Side-chain replacements in an antibody Fv directed at a Pedobacter CSD domain-containing protein

A loop glutamate, flanked by two valines, was the most distinctive residue of the site on the target, a CSD domain-containing protein from Pedobacter. It placed a negative charge beside a largely aliphatic strand.

Target sequence: MRKGIVILIDPVSDKGYIVDENEQDIPFFISSLTGGVEVGDRVTFEIKLSKSGLTAVSIAVYVEQPAKDQSLLPSPLSIYISKESPE

Starting Fv: VH: EVQLVESGGGLVKPGGSLRLSCAASGFTFSSYSMNWVRQAPGKGLEWVGRIMRKSLGSPTDYAAPVKGRFTISRDDSKNTLYLQMNSLKSEDTAVYYCTTGISVGVPGTLTNYWGQGTLVTVSS VL: QSVLTQPPSVSGAPGQRVTISCTGSSSNIGGGYSAYWYQQLPGTAPKLIIYGNNNRLSGVPDRFSASKSGPSASLAITGLQAEDEADYYCQSLSNSPDELYVFGTGTKVTVL

Predicted complex (target, then binder):
Amino acid sequence: MRKGIVILIDPVSDKGYIVDENEQDIPFFISSLTGGVEVGDRVTFEIKLSKSGLTAVSIAVYVEQPAKDQSLLPSPLSIYISKESPE
Amino acid sequence: EVQLVESGGGLVKPGGSLRLSCAASGFTFSSYSMNWVRQAPGKGLEWVGRIMRKSLGSPTDYAAPVKGRFTISRDDSKNTLYLQMNSLKSEDTAVYYCTTGISVGVPGTLTNYWGQGTLVTVSS
Amino acid sequence: QSVLTQPPSVSGAPGQRVTISCTGSSSNIGGGYSAYWYQQLPGTAPKLIIYGNNNRLSGVPDRFSASKSGPSASLAITGLQAEDEADYYCQSLSNSPDELYVFGTGTKVTVL
Repeated sequence: MRKGIVILIDPVSDKGYIVDENEQDIPFFISSLTGGVEVGDRVTFEIKLSKSGLTAVSIAVYVEQPAKDQSLLPSPLSIYISKESPE
Repeated sequence: EVQLVESGGGLVKPGGSLRLSCAASGFTFSSYSMNWVRQAPGKGLEWVGRIMRKSLGSPTDYAAPVKGRFTISRDDSKNTLYLQMNSLKSEDTAVYYCTTGISVGVPGTLTNYWGQGTLVTVSS
Repeated sequence: QSVLTQPPSVSGAPGQRVTISCTGSSSNIGGGYSAYWYQQLPGTAPKLIIYGNNNRLSGVPDRFSASKSGPSASLAITGLQAEDEADYYCQSLSNSPDELYVFGTGTKVTVL
């Protein structure tokens, strides 16, 4: 599971881009989304290697929780927005 | 047709309070994170804060100059965004816009909606 | 709080080309974040015209284009027309905790 921020959504090319914690641009297919996405969304995702390169899949938008007392909070709010994840 | 209509602006004394509303129509309001952006007369745009969409629990984020003084809330049953402004200062004088983020829905249409703004004047 | 630096004004005669620079830092444009451009006509709200470095929204003339290199972005208007007279703002995401979005200082385009 990796973390990143959605920096670009481009419906014309059917691609969005996530910048991960290493400042790497990881593409995802907008056509694979089952939920809406906004520029600036924080996401968790998995990497899928394909013939065309690395692609983000199993994308879930999450809310950053304060570091203190995370064990006392409910699970982080997280929603899957791609076809390769549960709804 | 999509509309965002701000209201509640006006003249207020320093140290006073004011509550702005933004009425939304023509789109599924609860599916969008909402922002307040302000523009001092003759000046540029400045992000004020954000409230995230309902599915994420509607958490808020604020710019440093307003943190602790401003509170953003939303009522998804009334399609309305609010900005509660307390301890107002002269530097808070601006036109206040409500706006969505830059988003793609399902199906993937790129959207970014803005209201026409409401003027807040903080003056003695 | 950060700001993206733009020239205060640029001007050109009808038909000419003008460019607007937008310079950020490693916390925003220079950190790999995309640049977005807004047009604000006099007395109106800002309108997104360019998304993701050089993608025009539907209805935006192809005389508007943009580019990004390192911490800098640029908007170009070719074939300048009277209707292009407006204020233009760049915008980026930011990785700073109290600053999710950062706007440019704004540029007034005057058509002579």

Binder residues are marked HC (heavy chain) or LC (light chain), unmarked residues belong to the target, and numbering is sequential along each chain. Initially, the glutamate, Glu38, was held by HC Ser33 and HC Arg53, while HC Ile102 paired its backbone with that of Val39. All structures and binding outcomes were computational estimates, and none was measured. Each variant was made from, and compared with, the best design so far, termed the template.

1. For the HC Gly108Lys and LC Tyr33Val variant, predicted binding improved, and it became the template. In CDR-H3, the glycine had only grazed Pro11, whereas the lysine lay against Ile30 and Ser31 and hydrogen-bonded to the backbones of Ser31 and Leu33. The CDR-L1 valine gave up the tyrosine's packing against Ile7. The Fv shifted, and Glu38 exchanged its bonds to HC Ser33 for bonds to HC Asn35 and HC Arg50. The lysine's reach plausibly helped, although neither replacement was tested alone.

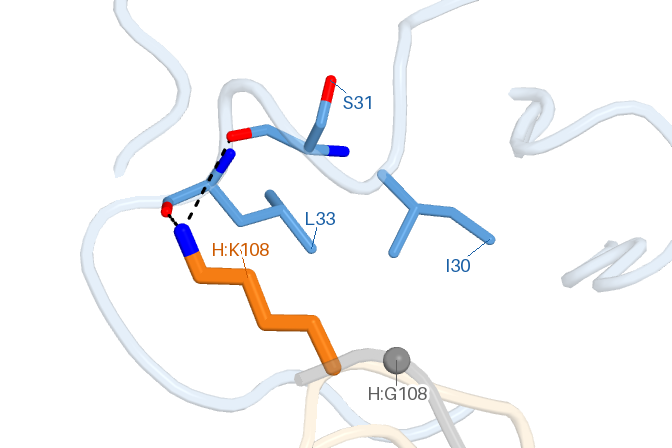
HC Gly108Lys beside Ile30, Ser31 and Leu33, with the old side chain gray, the new one orange and target residues blue. In every panel, a dashed line is a polar contact in that particular model; the text counts only contacts that most of the models share.

2. The HC Leu56Trp and HC Pro59Leu variant was predicted to bind far worse. These CDR-H2 positions had rested on Val61 and Val63, respectively. Larger side chains may have crowded that patch, but the variant could not be placed reliably on the target.

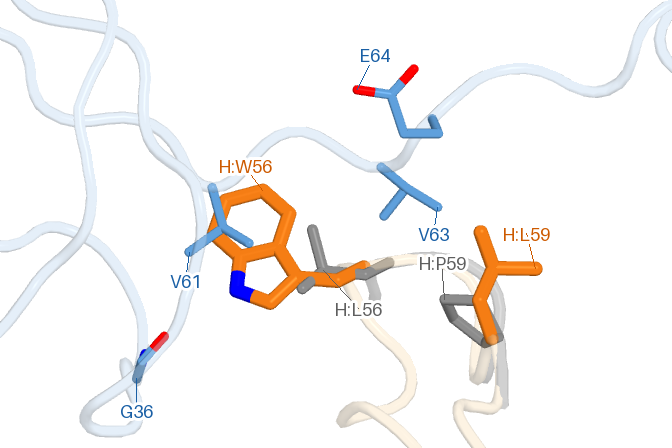
HC Leu56Trp and HC Pro59Leu, laid onto the template's pose, near Val61 and Val63.

3. Introducing HC Ile102Val and LC Asn95Leu sharply lowered predicted affinity. HC Ile102 had both packed against Val39 and bonded to its backbone, while LC Asn95 had only brushed Arg42. Losing a methyl group may have loosened a central contact, though no dependable model of the complex emerged to show this.

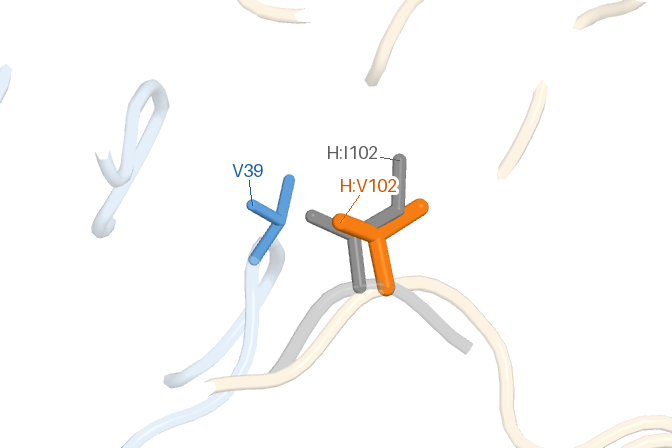
HC Ile102Val beside Val39.

4. With HC Thr100Ile, HC Leu110Phe, LC Leu93Ser and LC Leu100Asn, predicted binding deteriorated greatly. HC Thr100 had skimmed Glu38, HC Leu110 had covered Ile9 and Pro11, and the two CDR-L3 leucines had together covered Ile7, Val39 and Gly40. Polar side chains probably suited this nonpolar surface poorly, but the variant's binding mode remained unresolved.

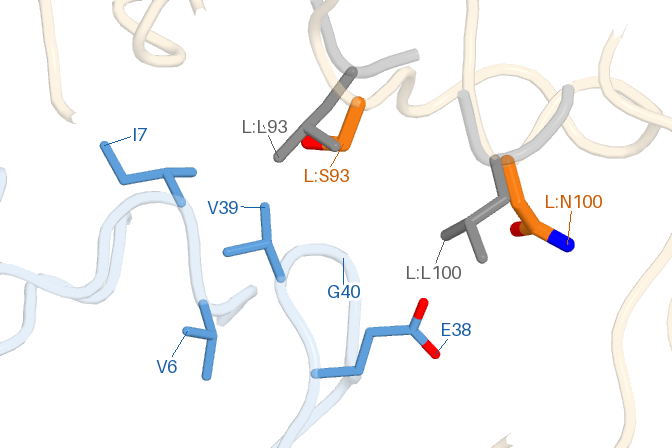
LC Leu93Ser and LC Leu100Asn, laid onto the template's pose, near Ile7, Val39 and Gly40.

5. The HC Met52Lys, HC Lys108Gly, LC Asn95Ser and LC Tyr101Phe variant was expected to bind much more weakly. It removed the lysine that had bonded to Ser31 and Leu33, and the hydroxyl through which LC Tyr101 had presumably bonded to Glu38. The other two positions had made only marginal contacts. Without a trustworthy pose, the cause could not be narrowed further.

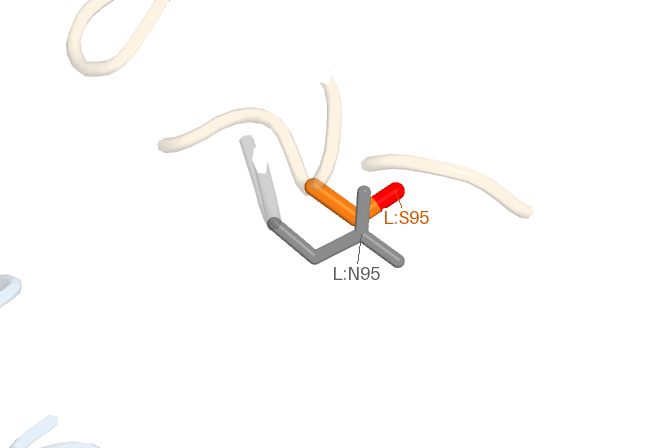
LC Asn95Ser, laid onto the template's pose, with no target residue close enough to be drawn.

6. Introducing HC Ser33Asp and LC Pro97Gly greatly reduced computed affinity. HC Ser33 had lain at the edge of Glu38, whereas LC Pro97 had lacked a stable partner. The new arrangement was uncertain, but repulsion between carboxylates was a plausible cause, as was a more flexible CDR-L3.

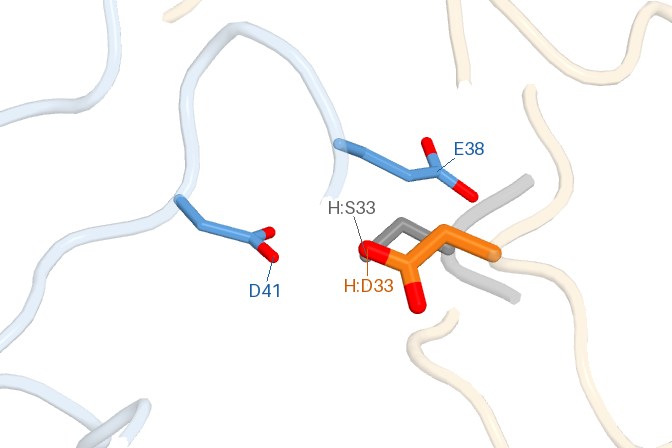
HC Ser33Asp near Glu38 and Asp41.

7. For the HC Leu110Phe and LC Leu93Asn variant, modelled binding deteriorated severely. In a shifted pose, the phenylalanine still covered Ile9 and Pro11, but the asparagine retained only Val39, losing Ile7 and Gly40. Reduced hydrophobic coverage may have mattered, although a cost from the bulkier ring could not be excluded.

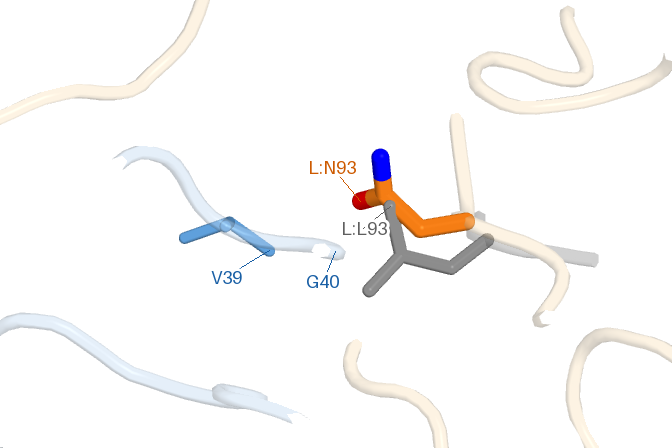
LC Leu93Asn near Val39 and Gly40, with the template laid onto the new pose.

8. The HC Ser31Asp, HC Tyr32Ser, LC Ser94Thr and LC Tyr101Phe variant was predicted to bind better and became the template. The new CDR-H1 residues lightly touched Glu38, and LC Thr94 brushed Ile5. LC Phe101 lost the tyrosine's hold on Glu38 and merely grazed Val39 and Gly40. As the Fv moved, HC Ser33 regained its bonds to Glu38, HC Asn35 released that residue, and HC Arg50 traded its salt bridges for a bond to the Gly40 backbone. The gain may have arisen from this rearrangement.

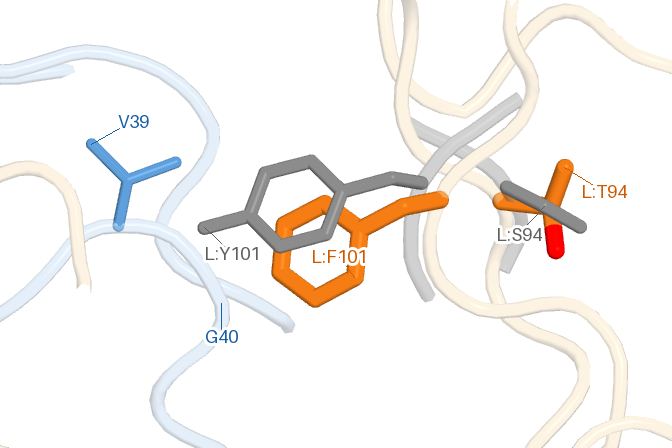
LC Tyr101Phe and LC Ser94Thr with Val39 and Gly40, the template being laid onto the new pose.

9. Introducing HC Ser32Ala, HC Leu56Met, HC Ile102Lys and LC Ser34Asp lowered predicted affinity. The alanine still skimmed Glu38, and the lysine preserved the contacts with Val39. However, the methionine kept Val61 without Ile79, and the aspartate lay against Leu8 instead of Ile7. Elsewhere, HC Met52 left Asp41, and LC Asn95 lost a bond to the Asp20 backbone. Placing charges against aliphatic residues possibly added a desolvation cost.

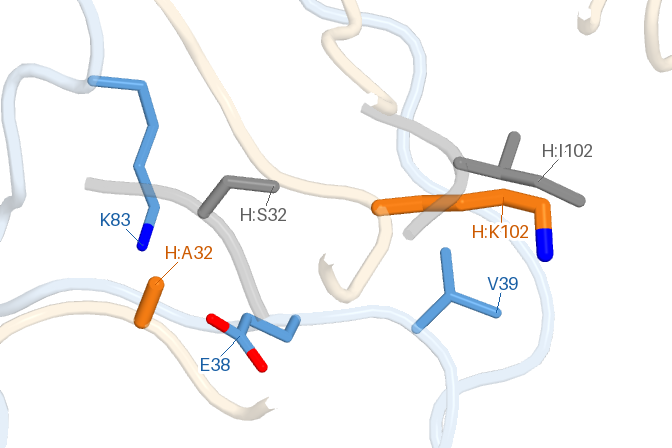
HC Ile102Lys and HC Ser32Ala with Glu38, Val39 and Lys83.

10. With LC Ser27Thr and LC Gly52Ala, computed binding weakened. The threonine brushed Glu23 as the serine had, and the alanine lost the glycine's faint contact with Leu8. These small differences did not explain the result.

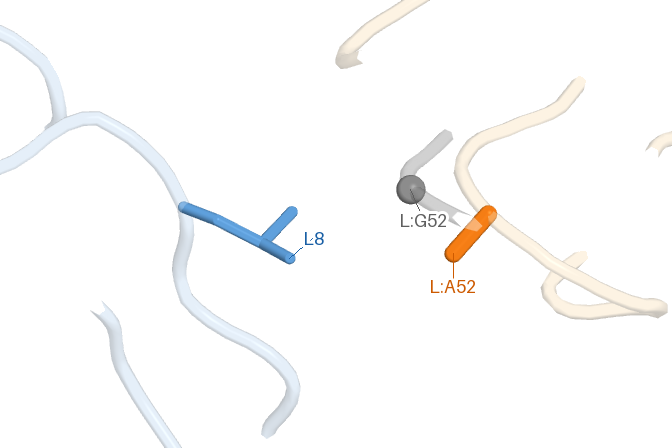
LC Gly52Ala near Leu8.

11. The HC Thr109Leu and LC Leu100Val variant was predicted to bind far less well. The threonine's light contact with Pro11 disappeared, as did those of LC Leu100 with Ile5 and Arg42. The Fv also moved, and LC Asn95 released Asp20, suggesting that these peripheral residues had helped to position the CDR3 loops.

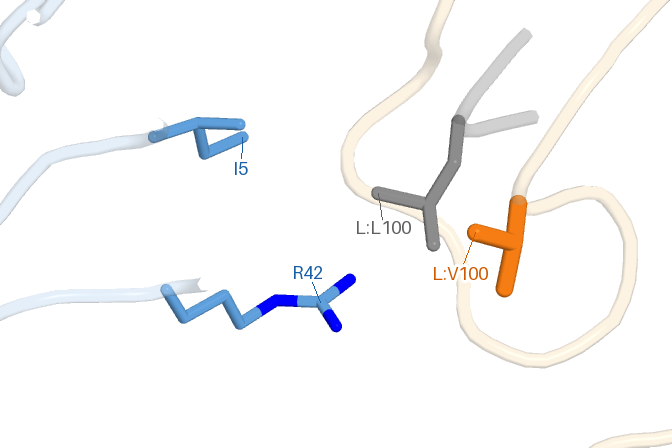
LC Leu100Val near Ile5 and Arg42.

12. Introducing HC Ser33Thr and HC Leu110Phe cut expected affinity steeply. The threonine kept a hydrogen bond to Glu38 but lost the one involving backbone. The phenylalanine again covered Ile9 and Pro11, yet LC Tyr36 ceased packing against Leu8, and LC Tyr51 against Asp10. Added bulk at either position may have disturbed a close fit.

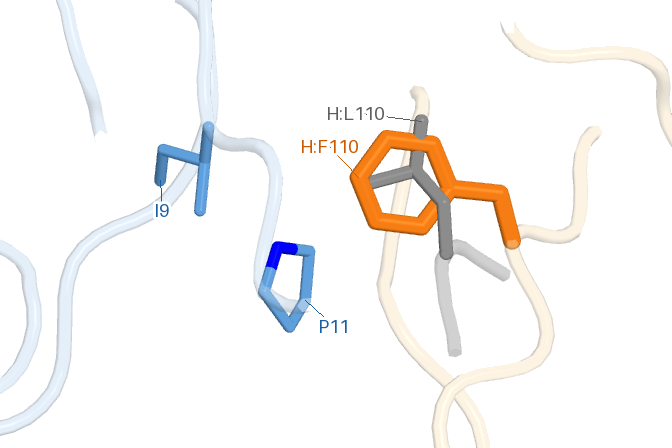
HC Leu110Phe beside Ile9 and Pro11.

13. For the LC Tyr36Leu and LC Asn95Tyr variant, predicted binding declined. LC Tyr36 had bonded to the Ile7 backbone and rested against Leu8 and Val39, whereas the leucine made no lasting contact. LC Tyr95 spread over Lys3, Gly4, Ile5, Asp20 and Glu21 but lacked the asparagine's bond to Asp20. Broader packing at the rim apparently did not offset these losses.

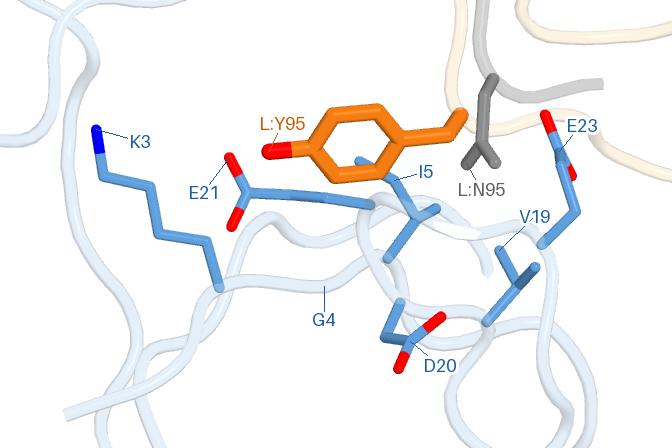
LC Asn95Tyr near Lys3, Gly4, Ile5, Asp20 and Glu21.

14. The LC Gly30Val and LC Ser34Ala variant was computed to bind better and became the template. Where the CDR-L1 glycine had scarcely reached Ile7, the valine packed against Val19. The alanine relinquished the serine's contact with Ile7, and LC Asn95 lost its bond to Asp20. The new hydrophobic contact may have outweighed both, although its effect was not isolated.

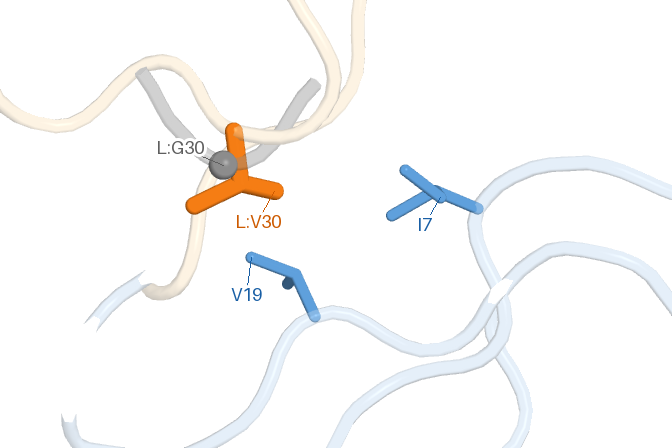
LC Gly30Val near Ile7 and Val19.

15. Introducing HC Ser55Ala and HC Asn112Gln left predicted affinity about the same, and the template was retained. Neither position engaged the target consistently before or after replacement, which probably explained the tolerance.

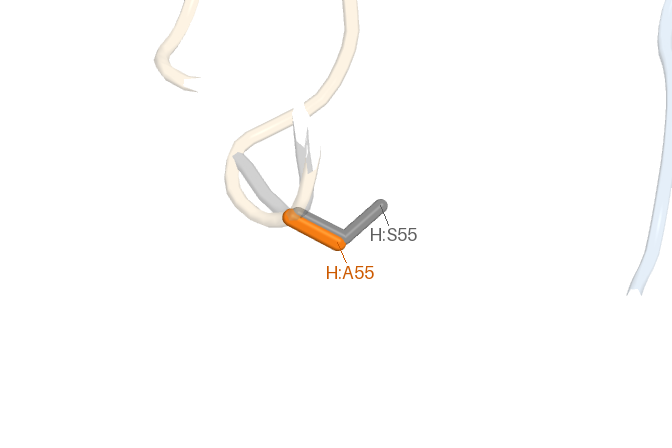
HC Ser55Ala, with the template laid onto the new pose and no target residue close enough to be drawn.

16. With LC Tyr36Val and LC Phe101Asp, modelled binding deteriorated greatly. Neither new residue held the target, so the tyrosine's contacts with Ile7, Leu8 and Val39 vanished, along with the phenylalanine's slight ones. In the altered pose, HC Arg50 left Gly40 and LC Val30 left Val19. New contacts with Ile9, made by HC Val104 and LC Tyr51, seemingly could not compensate.

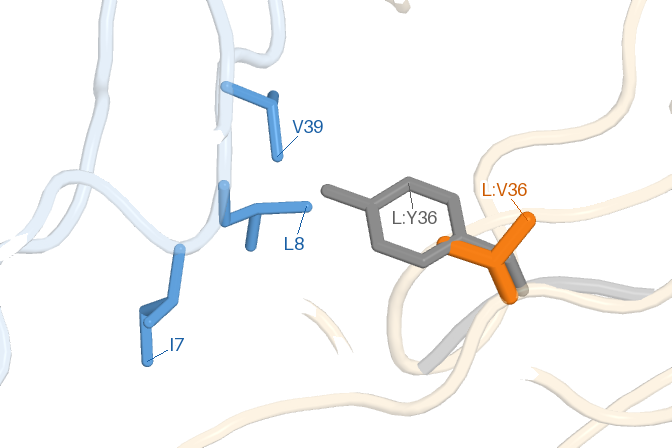
LC Tyr36Val near Ile7, Leu8 and Val39.

The best design overall was variant 14, which had a confidently modelled interface and was predicted to bind far better than the starting Fv. It carried HC Ser31Asp, HC Tyr32Ser, HC Gly108Lys, LC Gly30Val, LC Tyr33Val, LC Ser34Ala, LC Ser94Thr and LC Tyr101Phe.

Final Fv: VH: EVQLVESGGGLVKPGGSLRLSCAASGFTFSDSSMNWVRQAPGKGLEWVGRIMRKSLGSPTDYAAPVKGRFTISRDDSKNTLYLQMNSLKSEDTAVYYCTTGISVGVPKTLTNYWGQGTLVTVSS VL: QSVLTQPPSVSGAPGQRVTISCTGSSSNIVGGVAAYWYQQLPGTAPKLIIYGNNNRLSGVPDRFSASKSGPSASLAITGLQAEDEADYYCQSLTNSPDELFVFGTGTKVTVL

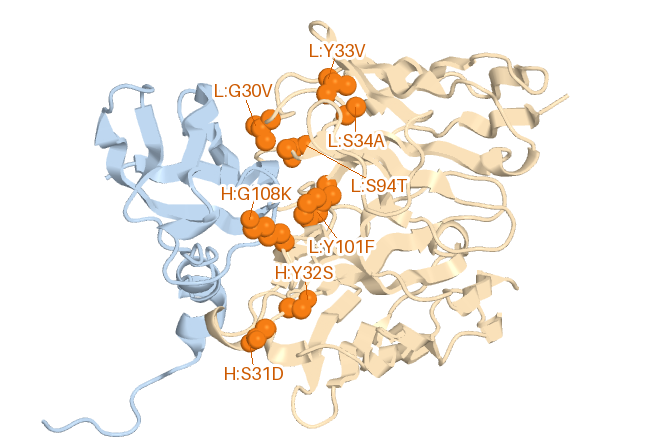
The final complex, with the target pale blue, the binder pale orange and side chains that differ from the start as orange spheres.

Taken together, the predictions favored polar partners for the acidic part of the site: a small hydrogen-bond donor, HC Ser33, at Glu38, and a cation, HC Arg53, bridging Glu38 and Asp41. Around these, they favored aliphatic side chains, with HC Ile102 and LC Leu93 on Val39, HC Leu110 on Ile9 and Pro11, HC Leu56 and HC Pro59 on Val61 and Val63, and LC Val30 on Val19. Along the strand from Ile7 to Asp10, LC Tyr36 and LC Tyr51 combined packing with hydrogen bonding. HC Lys108 was retained, although its early contacts were not among those of the final interface. Since replacements always came in combination, the features to avoid could only be inferred: acid or branching in place of HC Ser33, an aromatic ring in place of HC Leu110, polar residues in place of LC Leu93, and aliphatic ones in place of LC Tyr36.